The surface this nanobody covers on its target, a PepSY domain-containing protein from Hyphomicrobiales, is mainly one face of a helix and a neighboring loop. The helix presents small alanines flanked by charged residues, while the loop contributes an alanine, a threonine and a methionine.

The target sequence: MIRSITASAIFASTALFAGAAFADGRPPTAEETTAVTAALTKAGFSKWGKVEFEDGKWEVDDAIGADGKKYDVDLSATDMSVIKQKIDND

The starting nanobody: EVQLVESGGGLVQPGGSLRLSCAASGFDFELAIMSWVRQAPGKGLEWIGRIGVAGRTIYNPSLQSLVTISRDNSKNTLYLQMNSLRAEDTATYYCARLNYATRRLDYWGQGTTVTVSS

Modelled complex:
């Protein structure tokens, strides 16, 4: 168990504590962005739009698949596996 | 199932070096943030450091001169290199995985014991 989650110096992640009462998504930290990028690339997406953490998962807008089509993608909060992808019918 | 198995512990003389390994299975190791934690006999848990997906490391400042964390994604293995060991480094060493949702360490290995003694 990491005991010192209350570290105070820099806070890319401080929104996590302040925003927990609302259903607002938060942006990923730099470290989380690296993990999301690796997960999406491994899943075959070449680029994507907004990434936010909401409702216990990573929500990714406008991910461009290998077929060139646009998807909304959800990644698992615990291990970054793809848990849902839905074609964005534009 | 998630499994983490530490190895490489044992008896080492003061001033010596040791490399611990942590074999991971049951999850996509290359996408995980991994940590090392130790517990000396009769003491609480002491965080050693972590390594991110791209290999960036963050260390406990009191230990950073003594330890190096690395990973080999092709072998699903996390490493802890320890140098210039002293009696106070005697502990059980655990690897653990960070849960992105809770930001807590959710899966731990059984630990490997390091004894530094002349």
């Amino acid at each position: 168990m990491i005991r010192s989650i209350t570290a105070s110096a820099i806070f890319a992640s401080t929104a996590l504590f302040a925003g927990a009462a609302f259903a607002d998504g938060r942006p990923p930290t730099a470290e989380e962005t690296t993990a999301v990028t690796a997960a999406l690339t491994k899943a075959g997406f070449s680029k994507w739009g907004k990434v936010e953490f909401e409702d216990g998962k990573w929500e990714v807008d406008d991910a461009i698949g290998a077929d060139g089509k646009k998807y909304d993608v959800d990644l698992s909060a615990t291990d970054m596996s793809v848990i849902k992808q839905k074609i964005d019918n534009d | 199932e998630v499994q983490l198995v530490e190895s490489g512990g044992g008896l080492v003389q003061p001033g010596g070096s040791l490399r611990l390994s942590c074999a991971a299975s049951g999850f996509d190791f290359e996408l995980a943030i991994m940590s090392w934690v130790r517990q000396a006999p009769g003491k609480g848990l002491e965080w050693i450091g972590r390594i991110g997906v791209a290999g960036r490391t963050i260390y406990n400042p009191s230990l950073q001169s003594l330890v190096t964390i690395s990973r080999d994604n092709s072998k699903n293995t996390l490493y802890l290199q320890m140098n210039s060991l002293r009696a106070e480094d005697t502990a059980t060493y655990y690897c653990a995985r960070l849960n992105y949702a809770t930001r807590r360490l959710d899966y731990w290995g059984q630990g490997t014991t390091v004894t530094v003694s002349s």

Every structure here is predicted, and every change in binding is calculated from those structures rather than measured.

In the starting model, the binder's D28 and E30 in CDR1 form salt bridges with target K42, and its R50 and R103 pair with target E31 and E32, respectively. Between these charges, binder L31, V53 and Y100 rest against the helix, and binder A101 makes a backbone hydrogen bond to target A77 in the loop. Each mutant is built from and compared with the parent sequence, meaning the best design so far.

What does R56T do in the binder's CDR2? Predicted binding stays about the same. Neither the long, charged arginine nor the short threonine keeps a steady hold on the target. The nanobody shifts and its V53 loses touch with target T34, at no clear cost. The replacement is not carried forward.

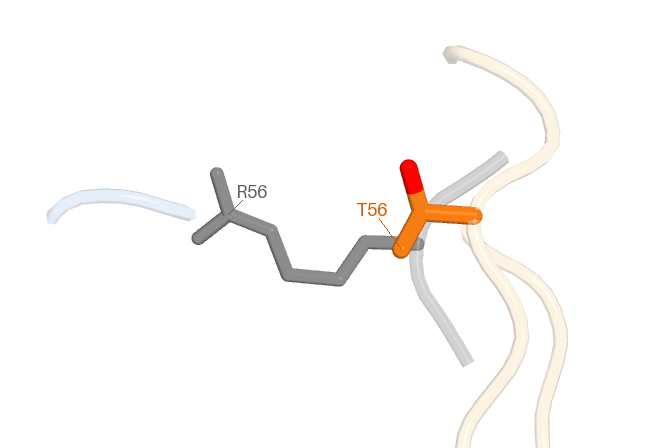
The R56T site has no target residue near enough to draw; close-ups show the old side chain in gray, the new one in orange and target residues in blue. Throughout, dashed lines are the polar contacts of just the one model drawn; only those that persist from model to model count as bonds in the text.

How does the binder fare with D28Y and L31Y together? The pair gives a predicted loss. In the parent sequence, D28 pairs with target K42, and L31 nestles against target A38, A39 and M80. The mutant cannot be placed on the target with confidence. Removing a negative charge or crowding the leucine's site could each be responsible, and this mutant does not separate them.

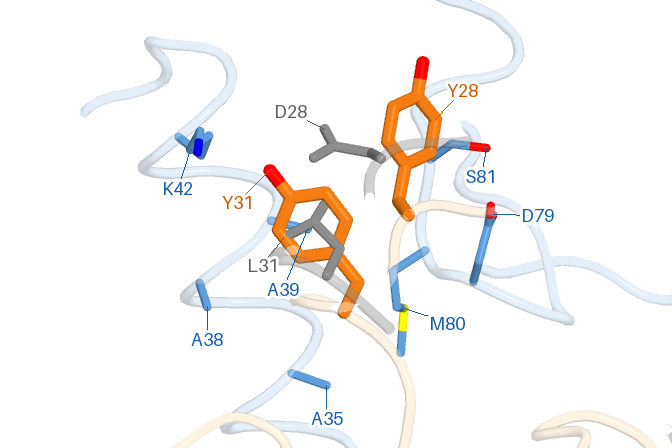
Binder L31Y and D28Y, with target residues including A38, A39, K42 and M80.

What about V53L in CDR2 combined with L98T in CDR3? This mutant is disfavored by the calculation. Binder V53 originally sits against target T34 and A35, while L98 only grazes target T78. Leucine may be too long for the spot beside the helix, or threonine may change how CDR3 folds, but no reliable arrangement emerges to show which, if either, applies.

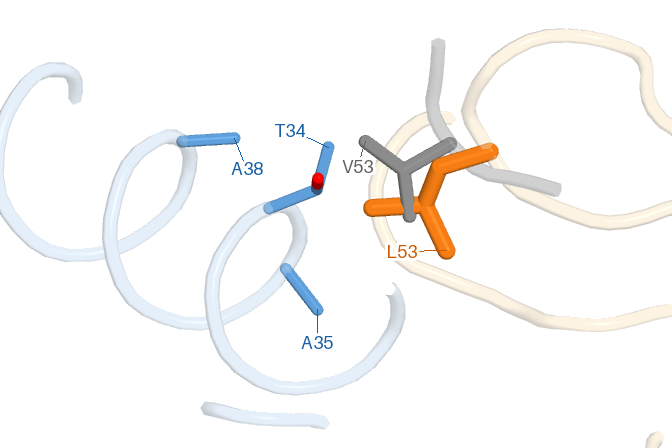
Binder V53L beside target T34, A35 and A38.

What happens with L31F alone? It is computed to be unfavorable. The leucine's contacts with target A38, A39 and M80 give way to an uncertain binding mode. Both side chains are hydrophobic, so shape is the likely issue: alanines leave the helix backbone close to the surface, and a rigid ring may fit there less well than a branched leucine.

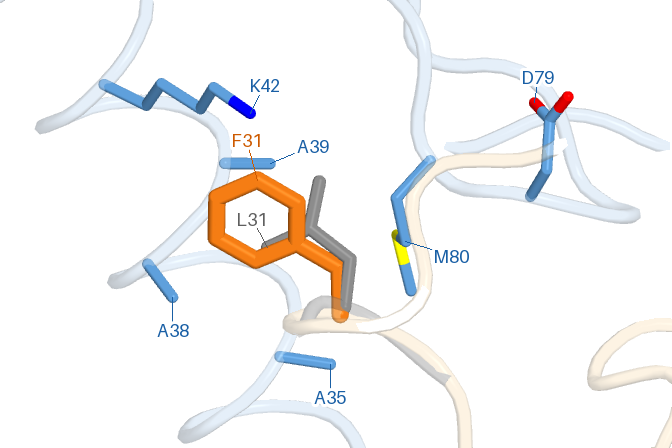
Binder L31F laid onto the parent's pose, near target A38, A39, K42 and M80.

Does R103N in CDR3 change anything? The calculation is essentially indifferent. The arginine touches target L16 and forms a salt bridge with target E32, but also lies near the positive target R26. Asparagine keeps no steady contact, and the binder moves. Giving up an attraction and a repulsion together may roughly cancel out. The parent sequence keeps R103.

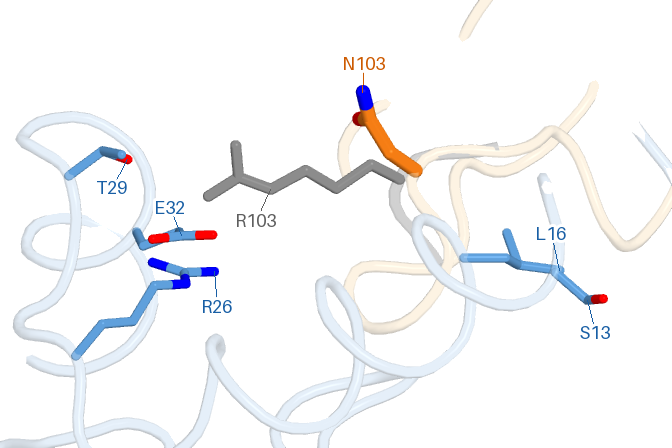
Binder R103N with target L16, R26, T29 and E32.

And if L31W is paired with R103H? The result is a predicted loss. The model no longer settles on a placement, so it is unclear what becomes of the leucine's hydrophobic contacts or the arginine's salt bridge. Since binder position 103 tolerates asparagine and position 31 fares poorly with phenylalanine, the bulky tryptophan is the likelier cause, though it is not tested alone.

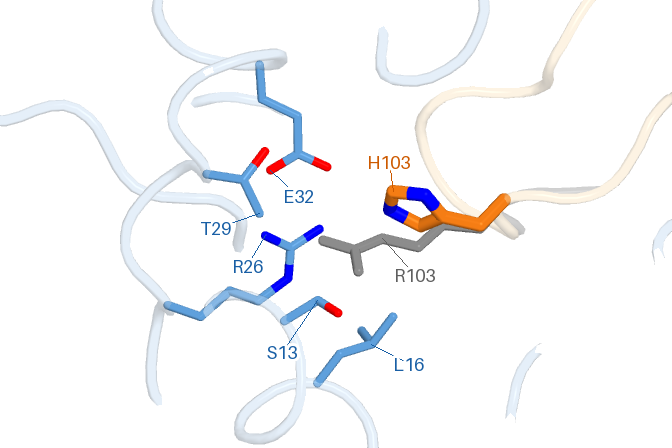
Binder R103H laid onto the parent's pose, with target L16, R26, T29 and E32.

What comes of L105I, which moves a single branch in a CDR3 side chain? The calculation disfavors it. Binder L105 has no lasting contact with the target, yet the mutant lacks a dependable pose. The contacts do not explain this, although branching nearer the backbone could alter the loop's shape.

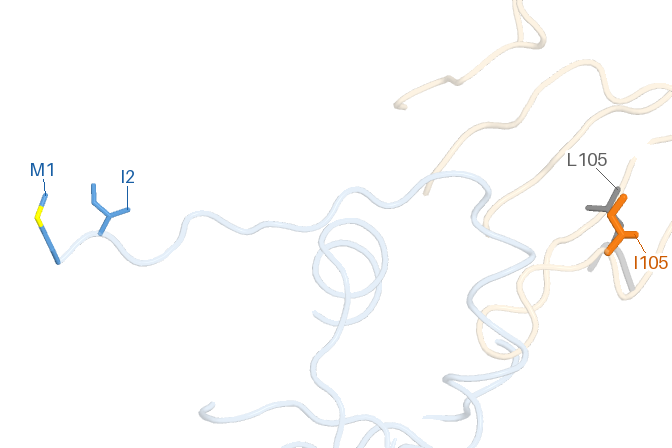
Binder L105I with target M1 and I2.

How does T57A in CDR2 compare? It is computed to be about neutral. The binder's placement shifts, but neither threonine nor alanine engages the target steadily, which suggests this side chain matters little to the interface. The starting nanobody remains the parent sequence.

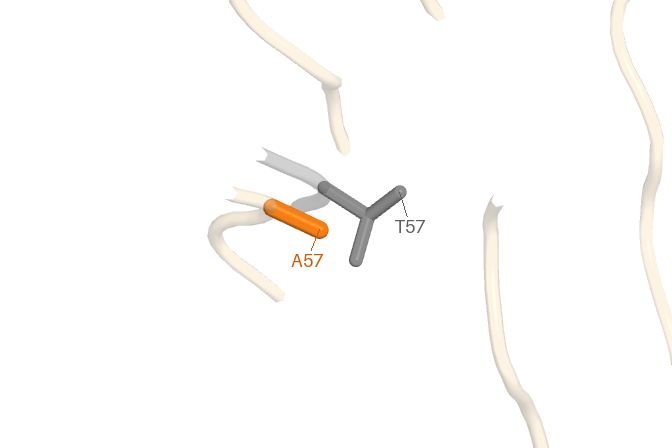
Binder T57A, with no target residue close enough to show.

What follows from making R50Y and Y100F at once? Together they bring a predicted gain. Binder position 50 trades its salt bridge with target E31 for contact with target A12 and L16. Binder Y100 lay against target A35, T78 and M80; F100 keeps A35 and M80, reaches target F17, E32 and A77, and forms a backbone hydrogen bond with A77.

The nanobody also resettles, bringing its W47 to target A12, its I58 to target A15 and its R56 into a salt bridge with target E31. A broader hydrophobic footprint, with another arginine taking over the glutamate, plausibly explains the result. Both replacements enter the parent sequence.

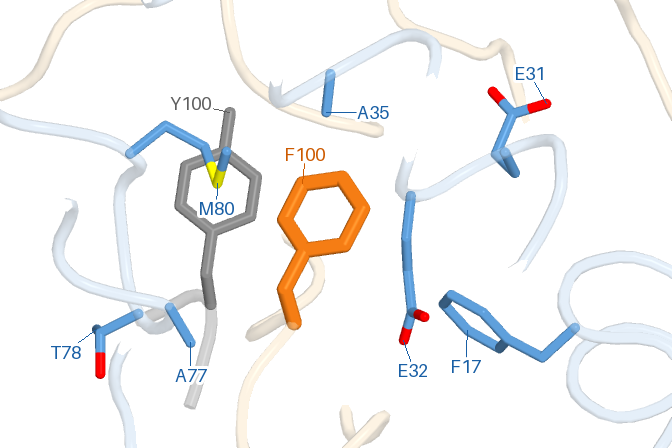
Binder Y100F among target F17, E32, A35, A77, T78 and M80.

What if Y50R restores the arginine while F100 stays? That is computed to be unfavorable. Binder R50 regains target E31, but the tyrosine's contacts with target A12 and L16 disappear, as do the new interactions of binder W47, R56 and I58. In this background, tyrosine appears to support the broader footprint, so Y50 stays.

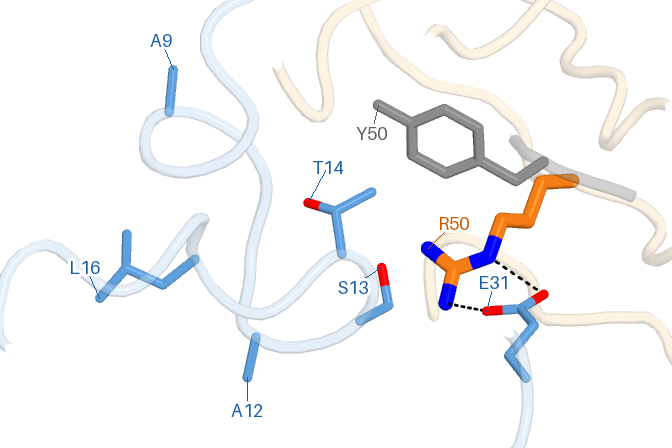
Binder Y50R with target residues including A12, L16 and E31.

How does the interface respond to F100A? With a large predicted loss. The binder's phenylalanine spans target F17, E32, A35, A77 and M80, and with alanine there is no convincing docked structure. Alanine could in principle make the same backbone hydrogen bond, so the likely deficit is the ring that fills the space between helix and loop.

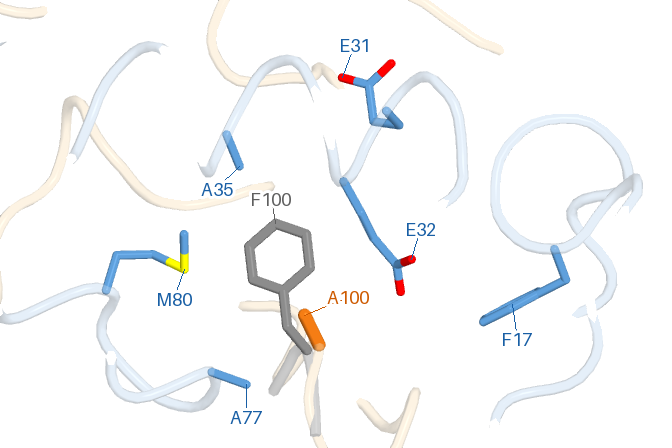
Binder F100A surrounded by target F17, E32, A35, A77 and M80.

What is the effect of E30H in CDR1? It is strongly disfavored by the calculation. Binder E30 lies along target K42 and forms a salt bridge with it, whereas the histidine mutant cannot be positioned reliably. Histidine is mostly uncharged at neutral pH, and the binder's nearby D28 apparently cannot make up for the missing glutamate.

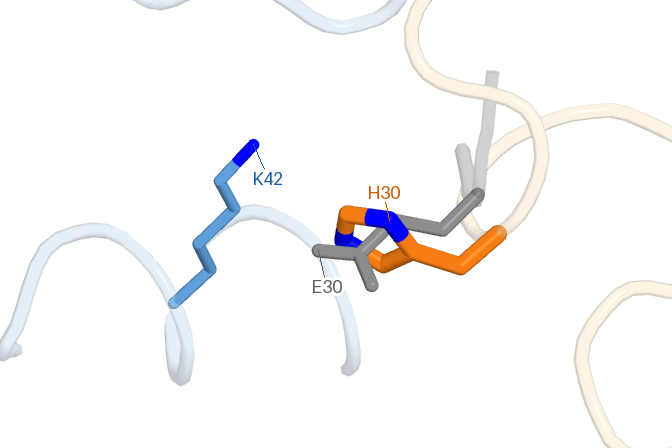
Binder E30H next to target K42.

Where does I58Y in CDR2 lead? To a predicted gain. The isoleucine touches target A15 and L16. Tyrosine keeps L16 and extends to target E31, lying against it and making a hydrogen bond. A ring tipped with a hydroxyl seems well suited to this boundary between nonpolar and charged surface, even though binder R56 loses its salt bridge to target E31 and binder R103 loses a contact with target F22. Y58 joins the parent sequence.

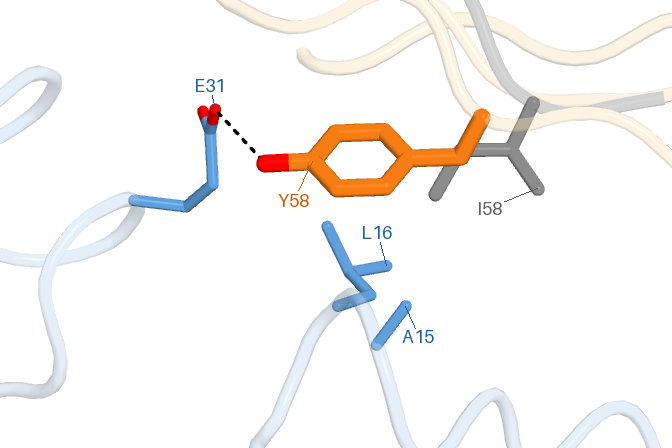
Binder I58Y with target A15, L16 and E31.

How do Y58S and D106I perform together? The combination is computed to be unfavorable. Serine gives up the tyrosine's hold on target L16 and E31, while I106 leans on target T78, which the aspartate only brushed. As the binder moves, its Y50 and R56 meet target E31 and its R97 hydrogen bonds to the backbone of target D79. However, binder Y50, V53 and L98 part from target L16, T34 and F17, respectively. The lost packing may outweigh the additions, though neither replacement can be blamed alone.

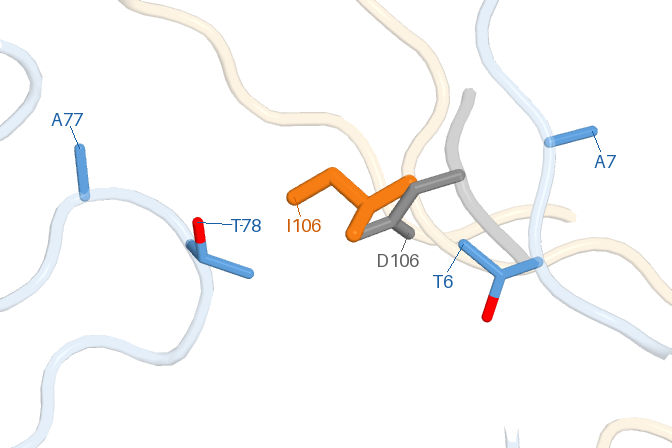
Binder D106I near target T6, A7, A77 and T78.

What does A32F do in CDR1? It is favored by the calculation. The binder's alanine has no steady partner, but phenylalanine reaches D79 and M80 in the target loop, and binder R103 recovers its contact with target F22. Unlike a ring at neighboring position 31, this one seems to fill vacant space without displacing a useful side chain. F32 is carried forward.

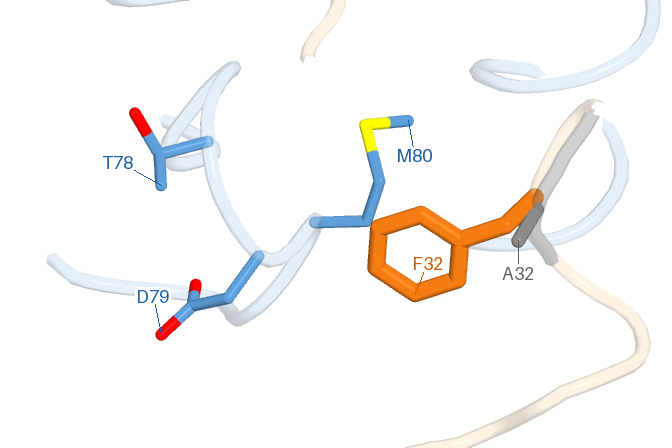
Binder A32F beside target T78, D79 and M80.

With F32 present, what do L31F and N99L give? A large predicted loss. In the parent sequence, L31 still meets target A38, A39 and M80, and N99 touches and hydrogen bonds to target T78. The mutant has no trustworthy placement. L31F was already disfavored alone, and a leucine side chain at 99 cannot make hydrogen bonds, so both may contribute.

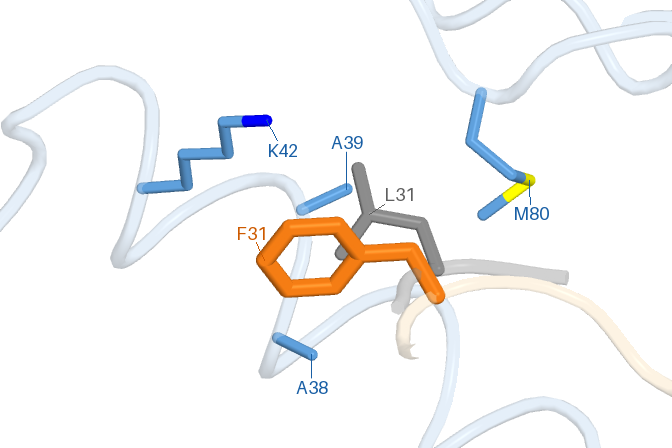
Binder L31F with target A38, A39, K42 and M80.

What happens when Y50R and F100Y restore both original residues alongside F32 and Y58? The mutant is computed to be favorable and becomes the parent sequence. Binder R50 exchanges contact with target A12 and L16 for the salt bridge to target E31. Binder Y100 keeps target A35, A77 and M80, along with the backbone hydrogen bond, and touches target W58 instead of E32.

In the shifted pose, binder F32 gains target T78 and binder A101 gains target F53. Binder Y58 loses target L16 and its hydrogen bond to target E31, and binder L98 leaves target F17. The opposite swap was favored earlier, so the preference at 50 and 100 appears to depend on context, perhaps because F32 now supports a pose that leans on the target loop.

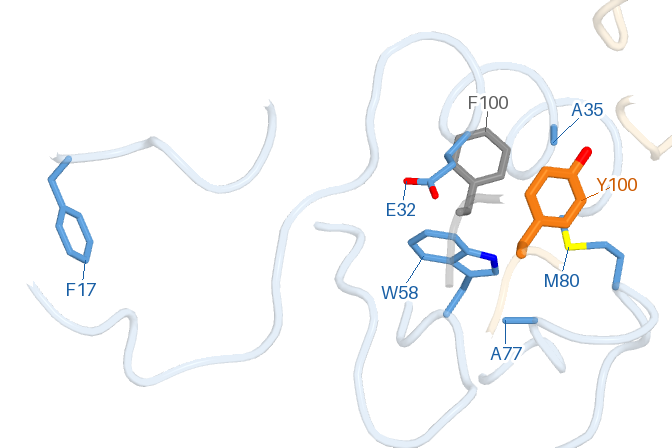
Binder F100Y among target F17, E32, A35, W58, A77 and M80.

This mutant is the best design overall. It differs from the start only by A32F and I58Y, yet shows a large predicted gain over it, with a confidently modelled interface.

Its sequence: EVQLVESGGGLVQPGGSLRLSCAASGFDFELFIMSWVRQAPGKGLEWIGRIGVAGRTYYNPSLQSLVTISRDNSKNTLYLQMNSLRAEDTATYYCARLNYATRRLDYWGQGTTVTVSS

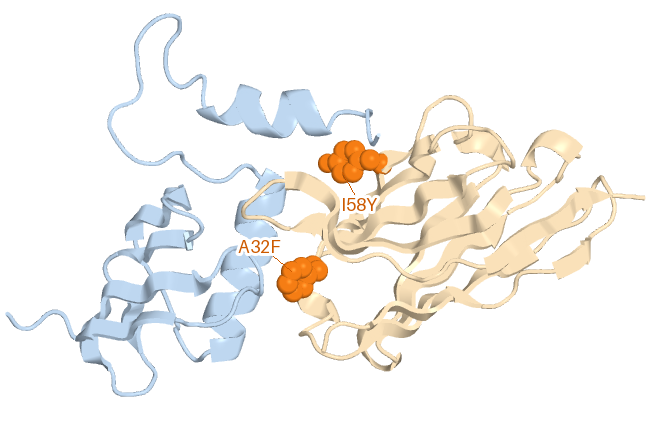
The whole final complex, with the target in pale blue, the binder in pale orange and the side chains that differ from the start as orange spheres.

For this target, the predictions favor a hydrophobic center with complementary charges on either side. At the center, they favor leucine at binder position 31 against target A38, A39 and M80, phenylalanine at 32 over the target's T78 to M80 loop, and an aromatic ring at 100 between target A35 and M80. The backbones of binder residues 100 and 101 hydrogen bond to target A77, while binder R97 and N99 engage target T78 and binder V53 covers target T34 and A35.

On one flank, acidic binder residues at 28 and 30 meet target K42, with the clearer evidence for E30. On the other, the best design sets its Y58 and R50 against target E31. Binder positions 50 and 100 are best judged as a pair, with arginine and tyrosine favored once F32 and Y58 are present. Positions 56, 57 and 103 tolerate the single replacements tried in the starting design. The calculations argue against aromatic bulk at binder position 31, removing the ring at 100, giving up the glutamate at 30, and assuming that a residue without target contacts, such as L105, is free to change.